# Minibinder mutations against a 4'-phosphopantetheinyl transferase domain-containing protein

The target is a 4'-phosphopantetheinyl transferase domain-containing protein from *Puccinia triticina*.

Target sequence: MITAVPQSDVFLDRNFTEQELAYCRQSPDFSASLAGKWSAKEAAFKAMKTLSKGAGGAMKKIEILSGPSGPEIKLTGEASKVALEKGIKKFELGISHSNEVAMAFVVARR

Starting minibinder: GKFVLPLELEKNGLDIEAYFYVENLSDPKDLSKKEKKKFKKILEKLAKKFKKSIKKSDSYSPEEKKRIIKLMEKALEILKN

Backbone model:
């Protein structure tokens, strides 16, 4: 049982896109992949400061996708609006994980 | 999440903010020697990936890249200690 990131259907649907979940399901370790994406979302969320977690859904708006040079952040909805309001032009992202630990490093540039 | 280490890197003319987030089951202070060694290895792996990504980026000048990498190395020293 994973105690760090909830994996109920409701939590996953609220906080991850189907594209993100499909990626994690193809991974040898679903839980580690999920925790890696969650770590990236949390780091980006901190960078946005005024974005509210509210009743959920904010983290779904911070999408962690695979790009040519590694993981990338795509913002939609309220997350995109907050980034625009703060003048954030670019995110740089690194993710690493094992079976016990997941971590992410995010740089936001204005 | 279990452990968060926010790092803000501002006021260098870049308007850059950086954040670490670590998801694990234990407070870093309560980790065993074995667990701390695993944590350090994962941190070094993350740092290597991130440095590589920054060096390849077309979004930053050579000086900006040096500053970003230096700040990440500073953050790693804090986390490793």
């Amino acid at each position: 049982m994973i105690t760090a990131v909830p994996q109920s259907d409701v939590f996953l649907d609220r906080n991850f896109t189907e594209q993100e979940l499909a990626y994690c399901r193809q991974s040898p370790d679903f839980s580690a992949s999920l925790a890696g994406k969650w770590s990236a979302k949390e780091a980006a969320f901190k960078a946005m400061k005024t974005l509210s977690k509210g009743a959920g859904g904010a983290m779904k708006k911070i999408e962690i996708l695979s790009g040519p040079s590694g993981p990338e952040i795509k913002l939609t909805g309220e997350a995109s609006k907050v980034a625009l309001e703060k003048g954030i032009k670019k995110f740089e992202l690194g993710i690493s994980h094992s079976n016990e630990v997941a971590m992410a490093f995010v740089v936001a540039r204005r | 999440g279990k452990f968060v280490l926010p790092l803000e890197l501002e006021k260098n003319g870049l308007d850059i903010e950086a954040y670490f987030y670590v998801e694990n089951l234990s407070d870093p202070k309560d980790l065993s020697k074995k667990e701390k060694k695993k944590f350090k290895k994962i941190l070094e792996k993350l740092a290597k990936k991130f440095k590589k990504s920054i060096k390849k980026s077309d979004s930053y000048s050579p000086e900006e890249k040096k500053r970003i990498i230096k700040l990440m190395e500073k953050a790693l020293e804090i986390l490793k200690n």

Every structure and outcome described here is a prediction, and none rests on a binding measurement.

## Trial 1: E23L

E23L, in the binder's second strand, is predicted to boost binding greatly over the starting design. The glutamate lies against target V5, whereas the leucine meets target A4, A35 and A102, keeping the backbone hydrogen bond to A102. These nonpolar surroundings probably suit a hydrocarbon side chain better than a charged one. Binder N24 also gains a hydrogen bond to the backbone of target E100. The variant becomes the parent sequence, the best design so far, on which the next mutation is made.

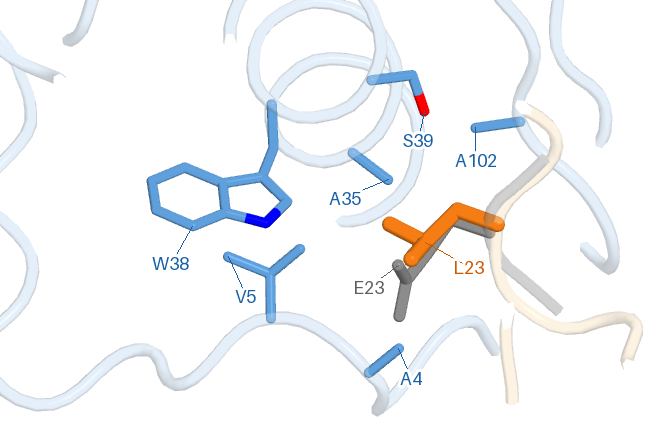
E23L near target A4, V5, A35 and A102, with the old side chain in gray, the new one in orange and target residues in blue. Each close-up shows one of several predicted models, with close polar atoms joined by dashes; a bond that most other predictions lack is treated as absent in the text.

## Trial 2: Y19F

Y19F underperforms the parent sequence in silico and is not kept. On the binder's second strand, both aromatic residues rest against A43, K46 and A47 of a target helix and form a backbone hydrogen bond with target V106. The unchanged contacts do not explain the loss, though the tyrosine hydroxyl, the only chemical difference, appears to contribute.

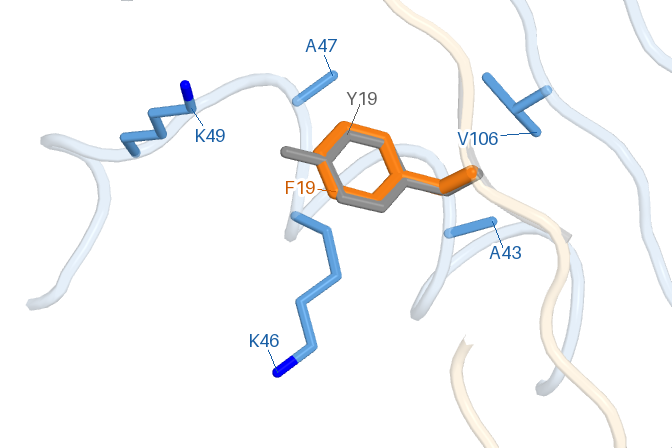
Y19F beside target A43, K46, A47 and V106.

## Trial 3: I16L

The predicted effect of I16L is negative, so isoleucine stays. Either isomer at this second-strand position contacts target V107 and R109, leaving no clear cause. One possibility is that isoleucine, which branches at its β-carbon, better supports an extended backbone.

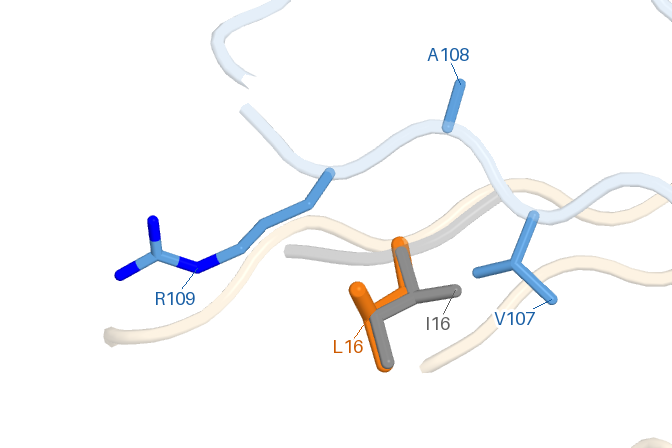
I16L next to target V107, A108 and R109.

## Trial 4: L23M

L23M is predicted to bind much worse than the parent sequence. Methionine retains target A4 and A35 and reaches V5 and W38, but its side chain no longer sits against A102, although the backbone bond persists. Binder L14, A18 and L46 also lose contacts. Hydrophobicity alone seems insufficient here, and the compact, branched leucine may fit better than a long, flexible chain.

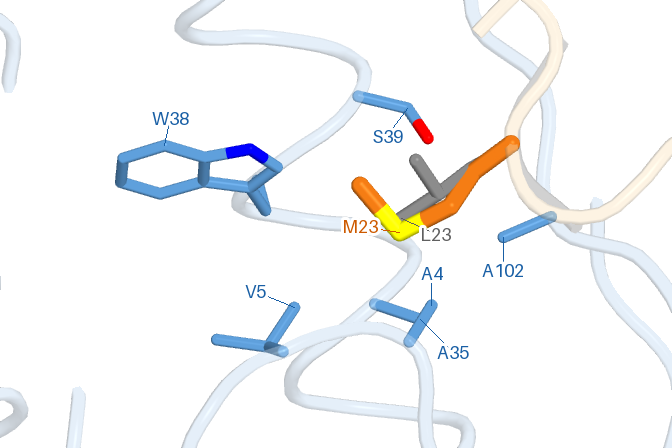
L23M among target A4, V5, A35, W38 and A102.

## Trial 5: I16P

I16P is expected to hurt badly. The isoleucine lies against target V107 and R109, but no reliable binding arrangement emerges for the proline variant, so its contacts cannot be compared. Proline lacks an amide hydrogen and restricts the backbone. It plausibly distorts the strand between binder D15 and E17, both of which hydrogen-bond to the target's backbone.

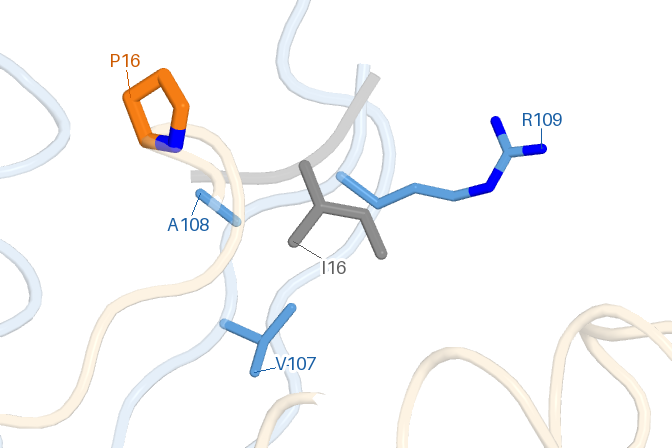
I16P overlaid on the earlier design's pose, near target V107, A108 and R109.

## Trial 6: Y19R

Y19R is predicted to diminish binding sharply. Arginine preserves the tyrosine's contacts with target A43, K46, A47 and V106, but brings a positive charge close to target K49. Binder A18 also loses its contact with target V107. Repulsion may add to the cost of giving up the aromatic ring, which would fit the smaller penalty for phenylalanine.

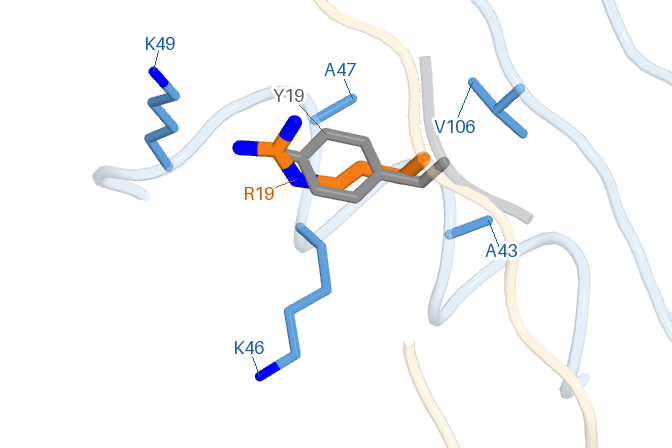
Y19R with target A43, K46, A47 and K49.

## Trial 7: G13E

With G13E, the design is predicted to bind worse. The glycine, in the loop before the binder's second strand, only grazes target R109, and the glutamate finds no lasting partner. Binder L14 and I16 lose contacts with target R109 and V107, respectively. Glycine may permit a turn that positions the start of the strand.

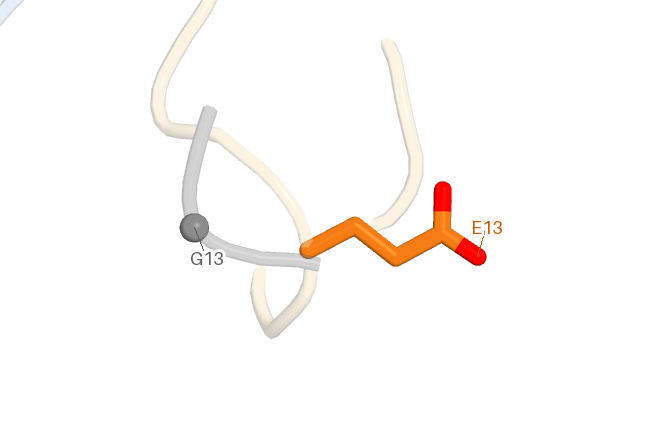
G13E, with the old binder overlaid on the new pose and no target residue near enough to draw.

## Trial 8: Y19Q

Y19Q underperforms by a wide margin in silico. Glutamine touches the same target residues as tyrosine, but binder L14 and A18 lose contacts and binder E17 loses its salt bridge to target R110. Since glutamine is neutral, charge repulsion cannot account for every loss at this position. The three substitutions together suggest that the aromatic ring matters most and the hydroxyl adds a further benefit.

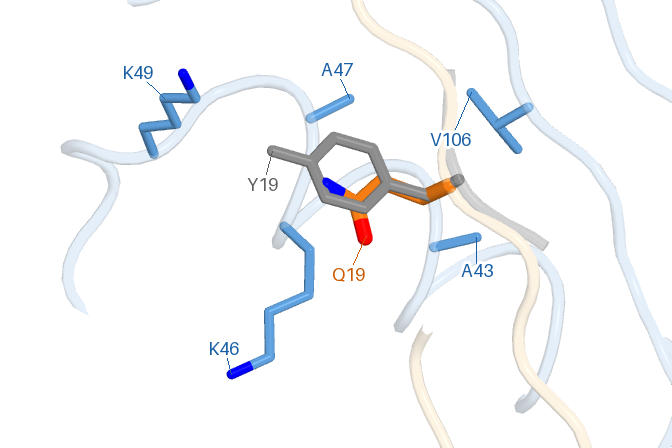
Y19Q against target A43, K46, A47 and V106.

## Trial 9: K38R

K38R, in the binder's first helix, has a strongly negative predicted effect. The lysine makes only marginal contact with target E100 in the parent sequence, while arginine forms a salt bridge with it. However, binder I16, L46 and Y60 lose contacts with target V107, A104 and K90, respectively. The new ion pair may come at the expense of the wider fit.

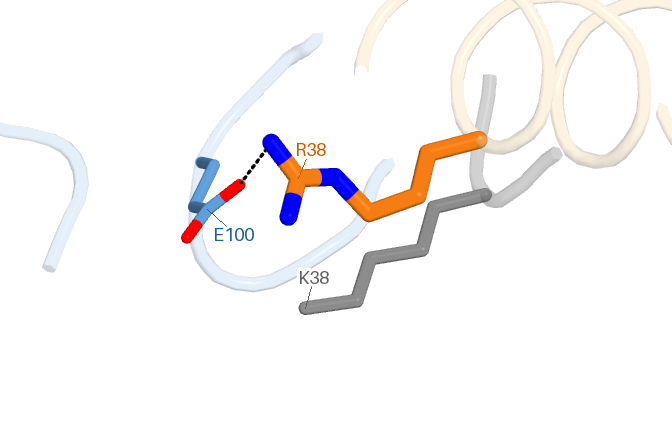
K38R beside target E100.

## Trial 10: Y21V

Y21V outperforms the parent sequence in silico and replaces it. Like tyrosine, valine on the binder's second strand contacts target S39, E42 and A43 and keeps a backbone hydrogen bond to A104. The differences lie nearby: binder L23 exchanges target A4 for W38 and S39, and binder K2 gains a salt bridge with target E42. The smaller, strand-favoring valine probably gives its neighbors room to settle against the target helix.

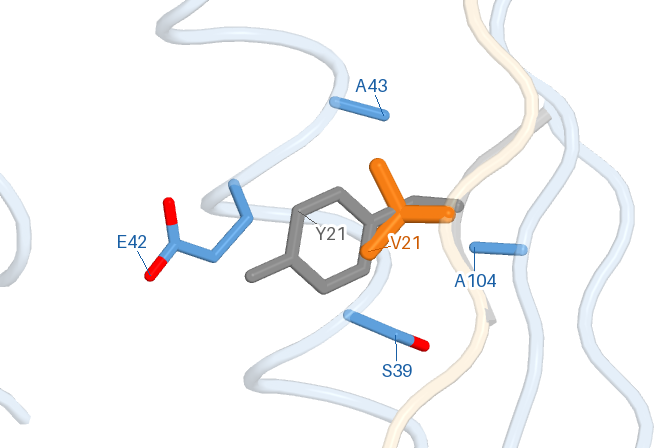
Y21V near target S39, E42, A43 and A104.

## Trial 11: N24V

N24V is expected to hurt severely relative to the new parent sequence. The asparagine, in the loop after the binder's second strand, touches target I2 and hydrogen-bonds to the backbone of target E100. The valine variant cannot be placed on the target with confidence. Its side chain is unable to make that bond, which may be part of the reason.

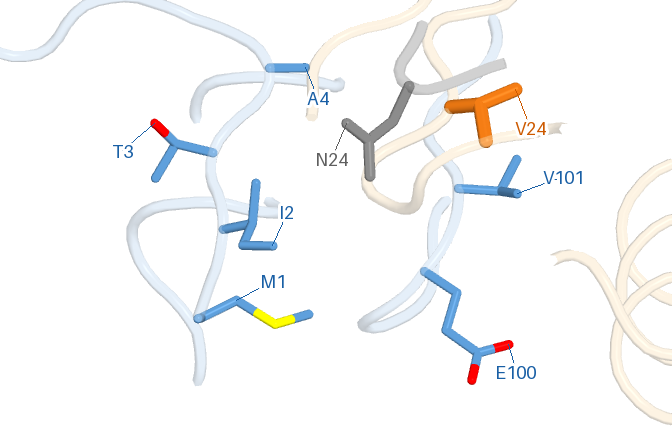
N24V in the vicinity of target I2, E100 and V101.

## Trial 12: N24F

For N24F, the prediction is much worse binding. Phenylalanine leans on target V101, giving up the asparagine's hydrogen bond and its contact with target I2. Binder L25 now bonds to the backbone of target E100, but binder E35 comes close to that residue's like charge. Both hydrophobic replacements suggest that this loop depends on the small, polar asparagine.

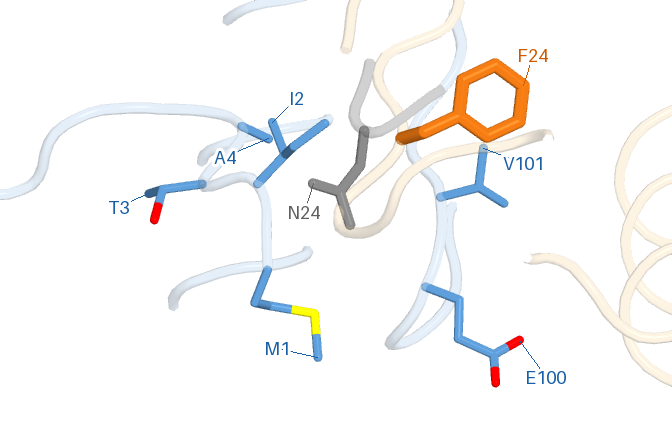
N24F alongside target I2, E100 and V101.

## Trial 13: L25K

The loop mutation L25K is predicted to diminish binding greatly. The leucine only brushes target V101, and the lysine is similarly peripheral, near target M1 and E100. Binder N24 loses target I2, and the more distant binder I16 loses target V107 and R109. Such weak direct contacts explain little, and leucine may instead help to hold the binder's own shape.

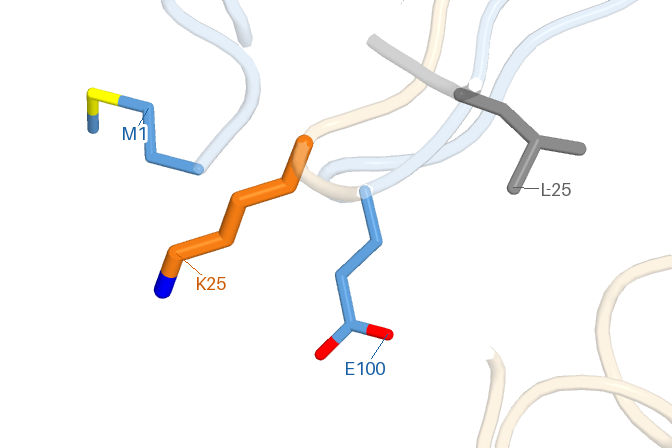
L25K near target M1 and E100, with the old binder overlaid on the new pose.

## Trial 14: L7K

L7K, in the binder's first strand, falls far short of the parent sequence in silico. Leucine contacts the ring of target F105, whereas lysine leaves it and approaches the positively charged target K49. Binder A75 gains contact with F105, while binder A18 loses target V107. Replacing a nonpolar side chain with a charged one probably disturbs the packing here, and repulsion may add to the cost.

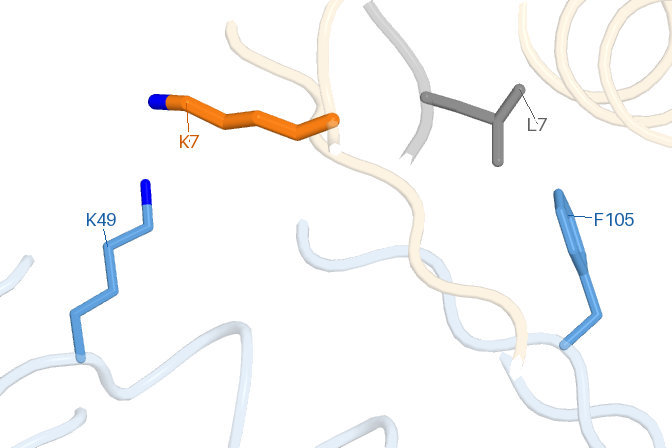
L7K with target K49 and F105.

## Trial 15: F50W

F50W is expected to hurt considerably. From the binder's first helix, phenylalanine rests on target E92, L93 and F105. Tryptophan keeps F105 but shifts toward target G94 and M103, while binder I16 and I42 lose contacts. The larger ring may be too bulky to sit between the helix and the target's sheet without displacing other residues.

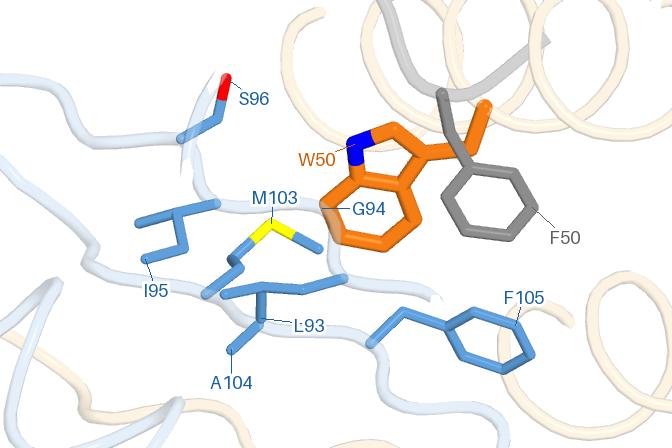
F50W over target L93, G94, M103 and F105.

## Trial 16: I42H

I42H is expected to help, and it is carried into the parent sequence. In the binder's first helix, isoleucine lies against target S96, S98 and M103, with its backbone hydrogen-bonded to S96. Histidine keeps that bond and the contacts with S98 and M103, and adds a side-chain hydrogen bond to S96. A polar residue plausibly suits this serine-bearing edge of the target better than a purely hydrophobic one.

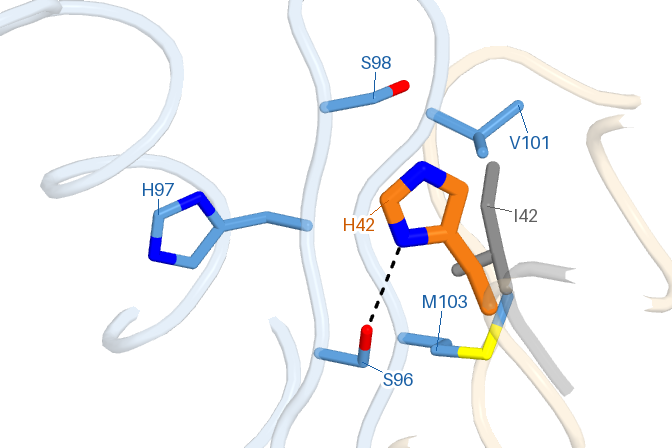
I42H next to target S96, S98 and M103.

## Trial 17: L7E

The predicted effect of L7E is strongly negative. Leucine touches target F105 only lightly in the current parent sequence, and glutamate makes no stable target contact. Binder A18 again loses target V107, and binder N24 and H42 lose hydrogen bonds, although H42 gains one to target S98. With both charges unfavorable, the likelier explanation is that position 7 needs a hydrophobic residue, perhaps to support the binder's core.

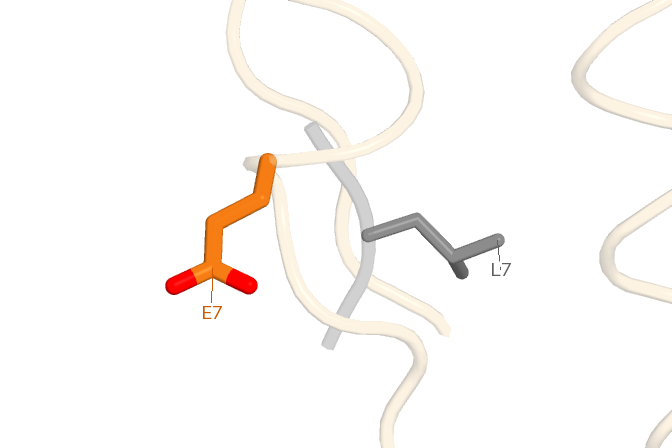
L7E, with the old binder overlaid on the new pose and no target residue within drawing distance.

## Trial 18: H42S

H42S leaves predicted binding about the same, and histidine is retained. Serine keeps the backbone hydrogen bond to target S96 and the contact with M103, but lacks the histidine's side-chain bond to S96 and its contact with S98. Those two interactions therefore seem dispensable. The advantage over isoleucine may come from polarity or the removal of β-branching from a helix.

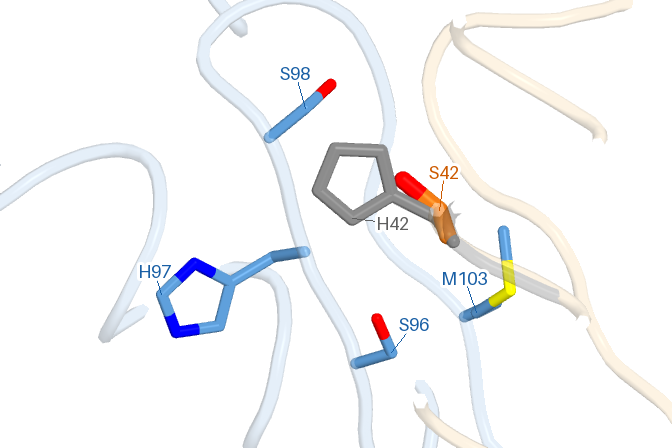
H42S beside target S96, S98 and M103.

## Trial 19: V22I

V22I performs on a par with the parent sequence in silico and is not adopted. Valine, on the binder's second strand, only skims target V101, A102 and M103, and isoleucine is equally loose against the latter two. The extra carbon apparently finds nothing useful to fill.

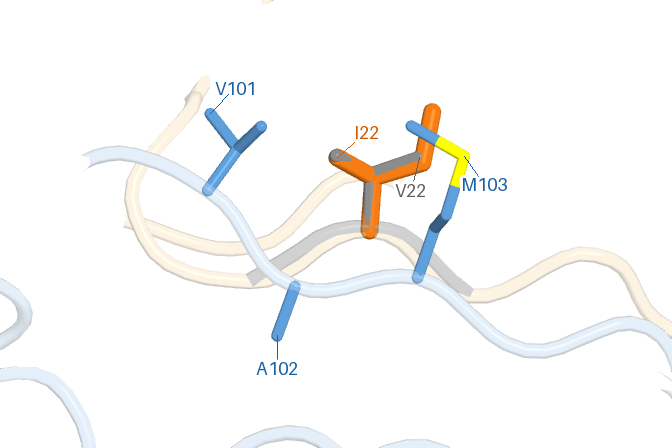
V22I near target V101, A102 and M103.

## The resulting design

The best design overall combines E23L, Y21V and I42H, and is predicted to bind much better than the starting minibinder.

Final sequence: GKFVLPLELEKNGLDIEAYFVVLNLSDPKDLSKKEKKKFKKHLEKLAKKFKKSIKKSDSYSPEEKKRIIKLMEKALEILKN

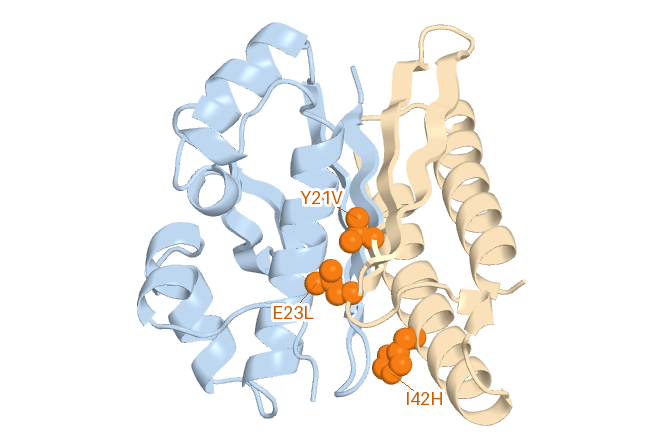
The final complex, with the target in pale blue, the binder in pale orange and side chains that differ from the start as orange spheres.

## What the predictions favor

The predictions favor a binder strand that extends the target's sheet, with backbone hydrogen bonds from binder positions 15, 17, 19, 21 and 23 to target R110, A108, V106, A104 and A102. Facing the target helix, the preferred side chains are tyrosine at 19, a small valine at 21 and a branched leucine at 23. Isoleucine is favored at 16, while valine and isoleucine serve equally at 22. Glycine at 13 and asparagine at 24 are preferred at the strand's ends.

The binder's first helix covers the target's sheet, with F39, L43 and L46 on target M103 and F50 on target F105. Position 50 favors phenylalanine over tryptophan, and position 42 favors a polar histidine or serine near target S96. Binder D15, E17 and E64 form salt bridges with target R110, K49 and R109, although these binder positions were not varied.

The predictions argue against proline within the pairing strand, positive charge close to target K49, hydrophobic replacements for binder N24, and charged replacements for binder L7 or L25. They also discourage accepting a new local contact, such as the salt bridge from arginine at binder position 38, when packing elsewhere is lost with it.